# Antibody Fv design against a Bradyrhizobium Rap1a domain protein

The target is a Rap1a immunity protein domain-containing protein from Bradyrhizobium sp. STM 3843, possibly just one domain of it.

Target sequence: MSARTFLDNYDKYGVPMQDFYEKMLGANENGMSWANAAIEVEGGVKLYCMPDSLALAPQQNVQILRQYVTDHPEHAKRPFGLVLLSALRETFPCPAGKRP

Starting Fv: VH: EVKLHQSGAELVNPGASVKISCKAPGYIVLIAMMEWVKQRPGHGLEWIGEIRAISGIINYNEKFKDKATFTADTSSNTAYMQLSSLTSDDSAVYYCAKRPLNYWGQGTTVTVSS VL: DIELTQSPSSMYASLGERVTITCKASQDVNNKFNWFQQKPGKSPKTLIYHTDYLQDGVPSRFSGSGSGQDYSLIISSLEFEDMGIYYCLQYNEPPYTFGGGTKLELK

The target site combines helical residues, including Gln60, Gln63, Ile64, Gln67, Thr70, Pro73, Glu74 and Thr91, with loop residues such as Leu54, Phe92 and Pro93.

Antibody residues are marked HC (heavy chain) or LC (light chain), and unmarked residues are the target's. Numbering is sequential along each chain. Each step mutates the baseline, the best design so far. All structures and binding effects are computed, and none has been tested experimentally.

## Step 1: HC A32P, M33Y, R99H and N102D

HC Ala32 rests on target Gln67, while HC Arg99 hydrogen-bonds to Gln67 through its backbone and touches Asp71. HC Met33 has no stable contact, and HC Asn102 grazes Thr70. Together, the mutations are predicted to be helpful, and all enter the baseline.

HC Pro32 and HC His99 preserve the Gln67 contacts, and HC Asp102 still grazes Thr70. Target Arg99 now meets HC Tyr33, hydrogen-bonds to HC His99 and forms a salt bridge with HC Glu50. HC Ile57 gains Gly97, while HC Leu30 loosens from Gln60. Removing a positive charge may help admit the target's arginine, though no mutation can be credited alone.

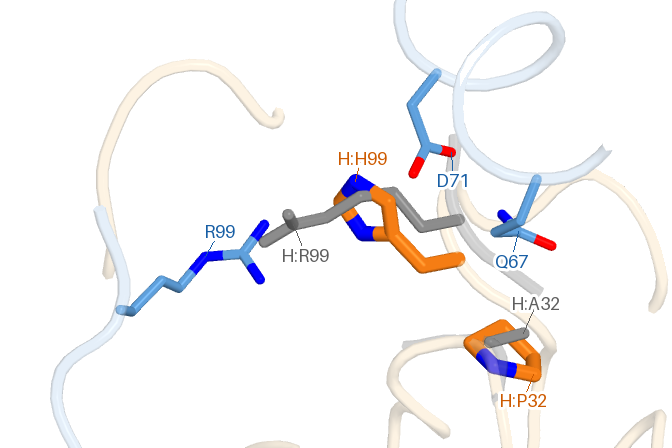
HC R99H and A32P near target Gln67, Asp71 and Arg99, with old side chains gray, new ones orange and target residues blue. These views use one predicted model apiece and draw its polar contacts as dashes; only those that persist from model to model count as bonds in the text.

## Step 2: HC P100I

HC Pro100 in CDR-H3 sits against target Thr70. Isoleucine here is predicted to be very harmful. The variant has no reliable placement on the target, perhaps because the loop needs proline's rigid backbone.

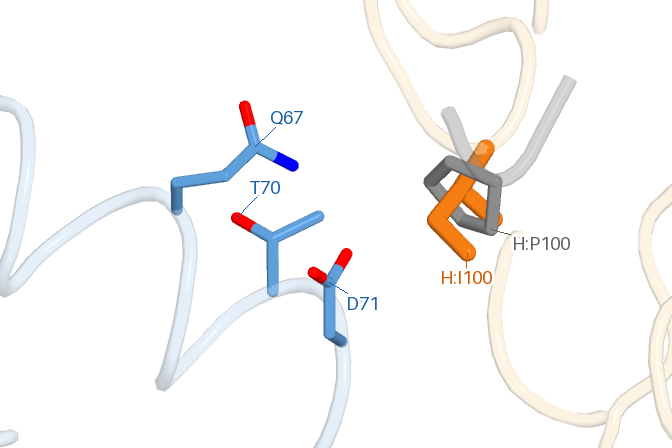
HC P100I with target Gln67, Thr70 and Asp71.

## Step 3: HC S55M

In CDR-H2, HC Ser55 hydrogen-bonds to the backbone of target Thr91 and touches Phe92. The mutation is predicted to be strongly harmful, leaving the binding mode uncertain. Methionine lacks the hydroxyl and may be too long for this space.

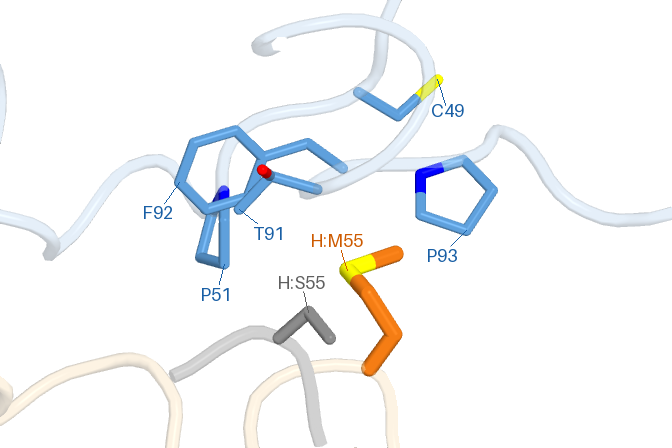
HC S55M with target Pro51, Thr91, Phe92 and Pro93.

## Step 4: LC P94L

LC Pro94 in CDR-L3 makes no lasting target contact. Leucine is predicted to be helpful and joins the baseline. It has no stable contact either, so any benefit is presumably indirect, perhaps through loop shape.

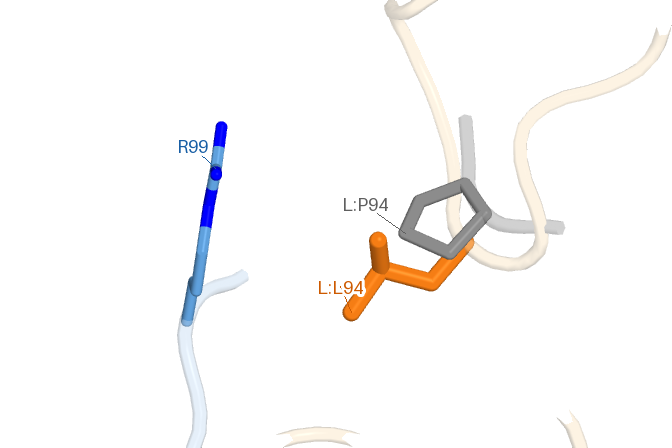
LC P94L with target Arg99.

## Step 5: HC Y27R and S55A

HC Tyr27 in CDR-H1 lies against target Gln63, and HC Ser55 against Phe92. This pair is predicted to be highly harmful. No dependable complex emerges, which could reflect loss of the aromatic ring, the serine hydroxyl or both.

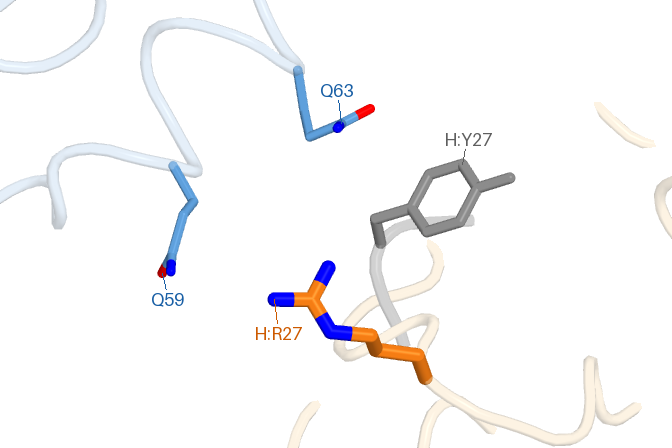
HC Y27R overlaid on the baseline pose, with target Gln59 and Gln63.

## Step 6: HC N59W

HC Asn59 in CDR-H2 has no consistent partner on the target. Replacing it is predicted to be very harmful.

The tryptophan reaches target Arg99, but the antibody shifts. HC Val29 gains Gln59 and Gln60, while HC Ile31 loses Gln63 and Ile64, and HC Pro32 loses Gln67. Accommodating the bulky ring apparently costs more valuable helix contacts.

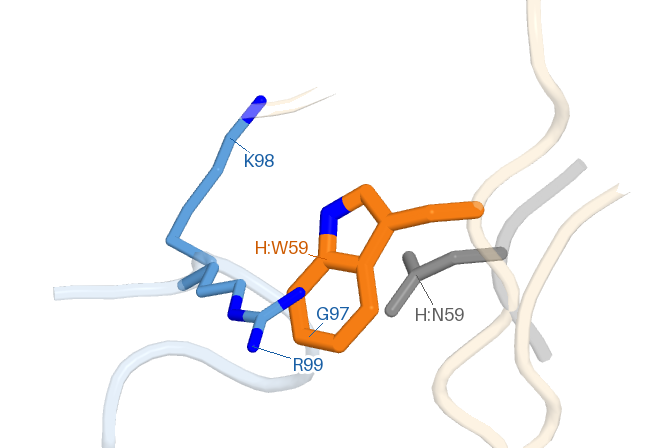
HC N59W with target Gly97, Lys98 and Arg99.

## Step 7: HC P32S and LC Y96N

HC Pro32 contacts target Gln67, whereas LC Tyr96 has no stable contact. The combination is predicted to be harmful, so the baseline stands.

HC Ser32 hydrogen-bonds to Gln67, HC Ile57 gains Lys98, and LC Asn96 remains unengaged. These gains may not repay the loss of proline's rigidity or tyrosine's bulk.

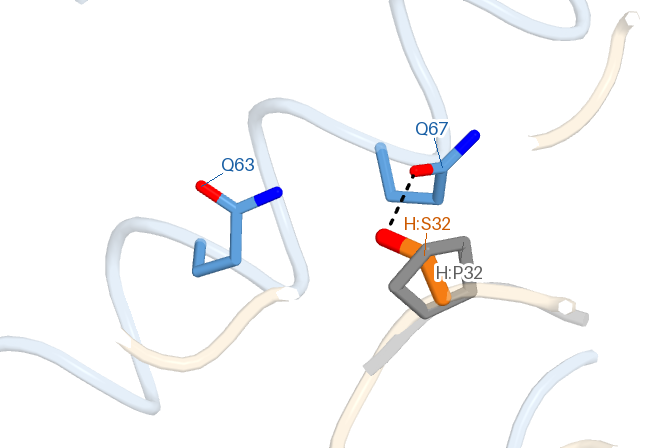
HC P32S with target Gln63 and Gln67.

## Step 8: HC I31L, R52K and P100R, and LC Y96L

HC Ile31 touches target Gln63 and Ile64, HC Arg52 touches Thr91, and HC Pro100 touches Thr70. LC Tyr96 has no regular partner. The set is predicted to be severely harmful and yields no trustworthy pose. Losing HC Pro100 could suffice, given step 2, but the other mutations may contribute.

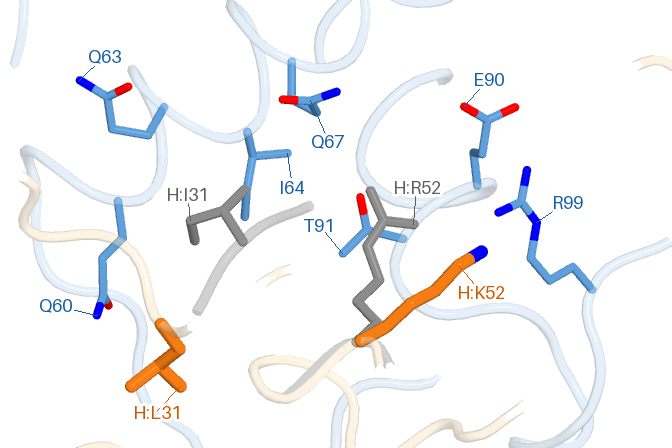
HC I31L and R52K overlaid on the baseline pose, with target residues including Gln63, Ile64 and Thr91.

## Step 9: HC S55K

HC Ser55 rests against target Phe92. Lysine is predicted to be very harmful here, and its contacts cannot be assigned reliably. Like methionine, it may crowd a spot suited to a small side chain.

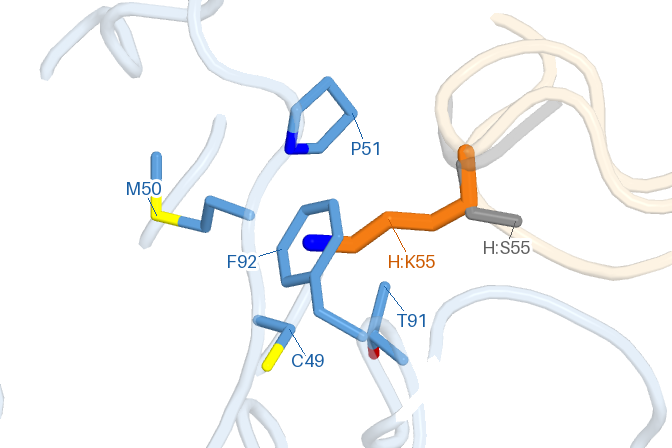
HC S55K overlaid on the baseline pose, with target Pro51, Thr91 and Phe92.

## Step 10: LC Y53R

LC Tyr53 in CDR-L2 leans on target Pro73. The swap is predicted to be harmless but brings no clear gain, and the baseline keeps tyrosine. Arginine maintains the Pro73 contact while approaching the like-charged target Arg4, which suggests that the ring is dispensable.

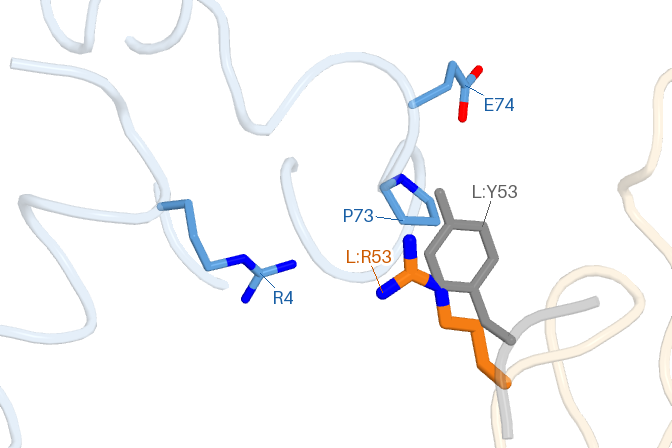
LC Y53R with target Arg4, Pro73 and Glu74.

## Step 11: LC L94F

LC Leu94 has no persistent contact with the target. Phenylalanine is predicted to be harmful. It also stays unengaged, so contacts do not explain why leucine outperforms both it and proline.

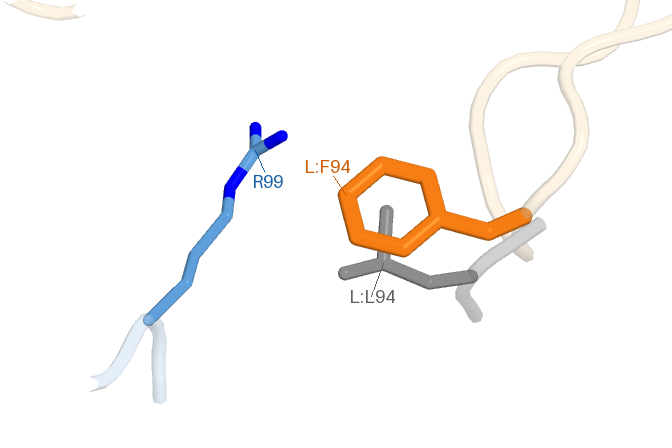
LC L94F with target Arg99.

## Step 12: HC I31L and LC Y91K

HC Ile31 sits on target Gln63 and Ile64, while LC Tyr91 in CDR-L3 lacks a stable contact. Changing both is predicted to be strongly harmful, with no convincing pose. HC I31L also appears in step 8, so isoleucine's branching may matter, but the lysine could instead disturb the antibody's own packing.

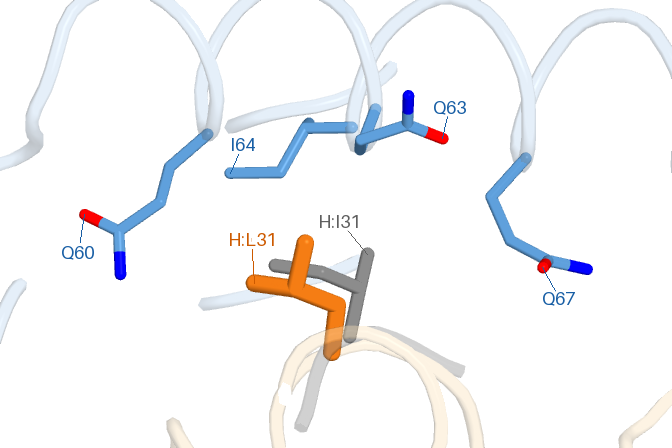
HC I31L with target Gln60, Gln63, Ile64 and Gln67.

## Step 13: HC Y33L, E50S and I57L, and LC Y96F

HC Ile57 lies along target Pro93 and Gly97. The other three have no stable contact in this baseline's model, although HC Tyr33 and HC Glu50 meet target Arg99 in step 1. These mutations are predicted to be very harmful.

None of the new residues holds a target contact. The cost may come from lost packing at HC 57, or from removing possible partners for target Arg99.

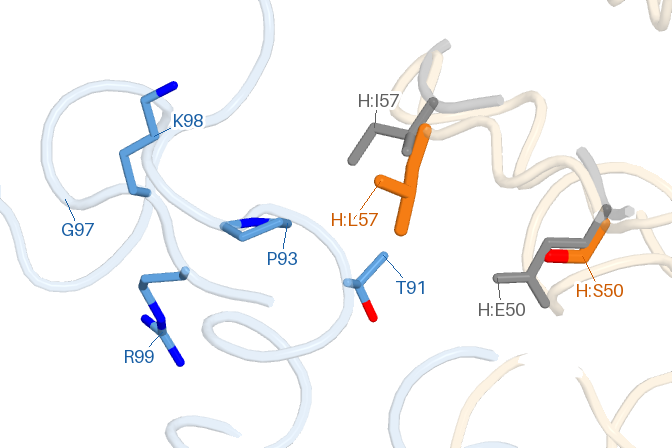
HC I57L and E50S with target Pro93, Gly97, Lys98 and Arg99.

## Step 14: HC L30F

HC Leu30 in CDR-H1 only brushes target Gln60. Phenylalanine is predicted to be helpful and is carried forward. It lightly touches both Leu54 and Gln60. The larger ring may fill space at the rim, though such faint contacts are a weak explanation.

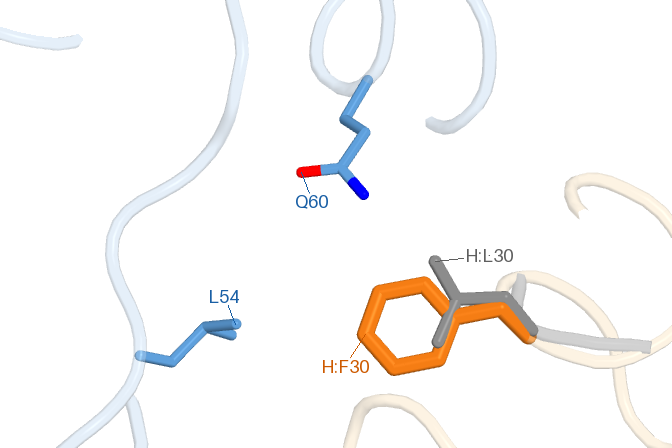
HC L30F with target Leu54 and Gln60.

## Step 15: HC Y27F and S55D

HC Tyr27 contacts target Gln63, and HC Ser55 contacts Phe92. The double mutation is predicted to be highly harmful, and no reliable complex results. Since phenylalanine keeps the ring, suspicion falls on placing a charge beside Phe92, although the two effects are not separated.

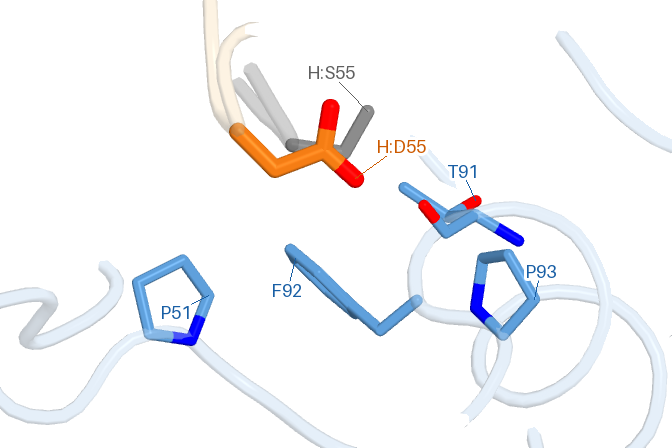
HC S55D overlaid on the baseline pose, with target Pro51, Thr91, Phe92 and Pro93.

## Step 16: LC K32R and H50F

LC Lys32 in CDR-L1 hydrogen-bonds to target His72. LC His50 in CDR-L2 touches Pro73 and hydrogen-bonds to Glu74. Predicted to be helpful, the pair enters the baseline.

LC Arg32 keeps the His72 bond and adds a salt bridge to Glu74, while LC Phe50 lies against Pro73 and Glu74. Arginine seems to take over the polar role as phenylalanine supplies packing, but neither is tested alone.

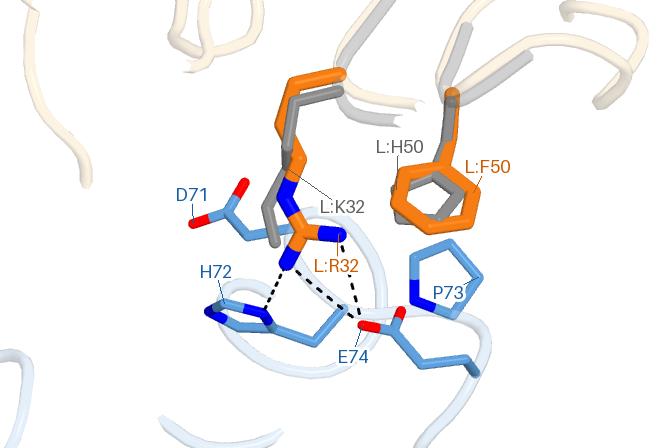
LC H50F and K32R with target Asp71, His72, Pro73 and Glu74.

## Final design

The best design combines steps 1, 4, 14 and 16 and is predicted to be far better than the start.

Final Fv: VH: EVKLHQSGAELVNPGASVKISCKAPGYIVFIPYMEWVKQRPGHGLEWIGEIRAISGIINYNEKFKDKATFTADTSSNTAYMQLSSLTSDDSAVYYCAKHPLDYWGQGTTVTVSS VL: DIELTQSPSSMYASLGERVTITCKASQDVNNRFNWFQQKPGKSPKTLIYFTDYLQDGVPSRFSGSGSGQDYSLIISSLEFEDMGIYYCLQYNELPYTFGGGTKLELK

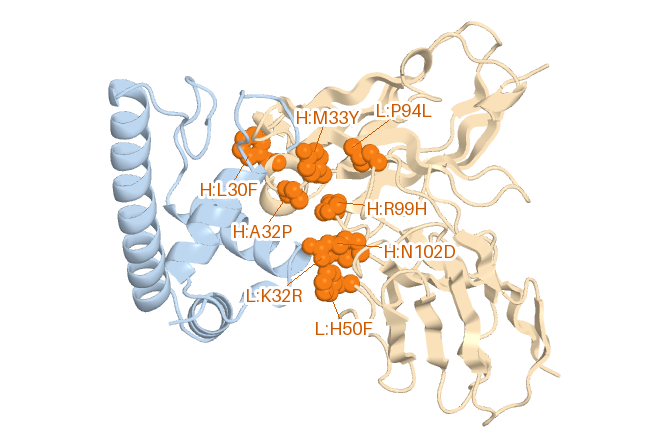
The final complex, with the target pale blue, the antibody pale orange and side chains that differ from the start as orange spheres.

## What the target wants

Along the target helix from Gln60 to Thr70, the predictions favor aromatic HC Tyr27, branched HC Ile31 and rigid prolines at HC 32 and HC 100. HC Lys98 and the HC His99 backbone supply hydrogen bonds to Gln67.

Around Thr91 to Pro93, they favor HC Arg52, hydrophobic HC Ile54 and HC Ile57, and small, polar HC Ser55. The target's charges are met by opposite charges with aromatic neighbors: Arg99 by HC Glu50, HC Tyr33 and LC Tyr96, and Glu74 by LC Arg32 and LC Phe50. HC Phe30 and LC Leu94 are preferred despite little or no contact, while LC 53 tolerates arginine.

The predictions argue against long side chains at HC 55, tryptophan at HC 59, phenylalanine at LC 94 and replacing HC Pro100. Other changes at HC 55, and leucine at HC 31 or HC 57, are suspect on evidence from combined mutations only.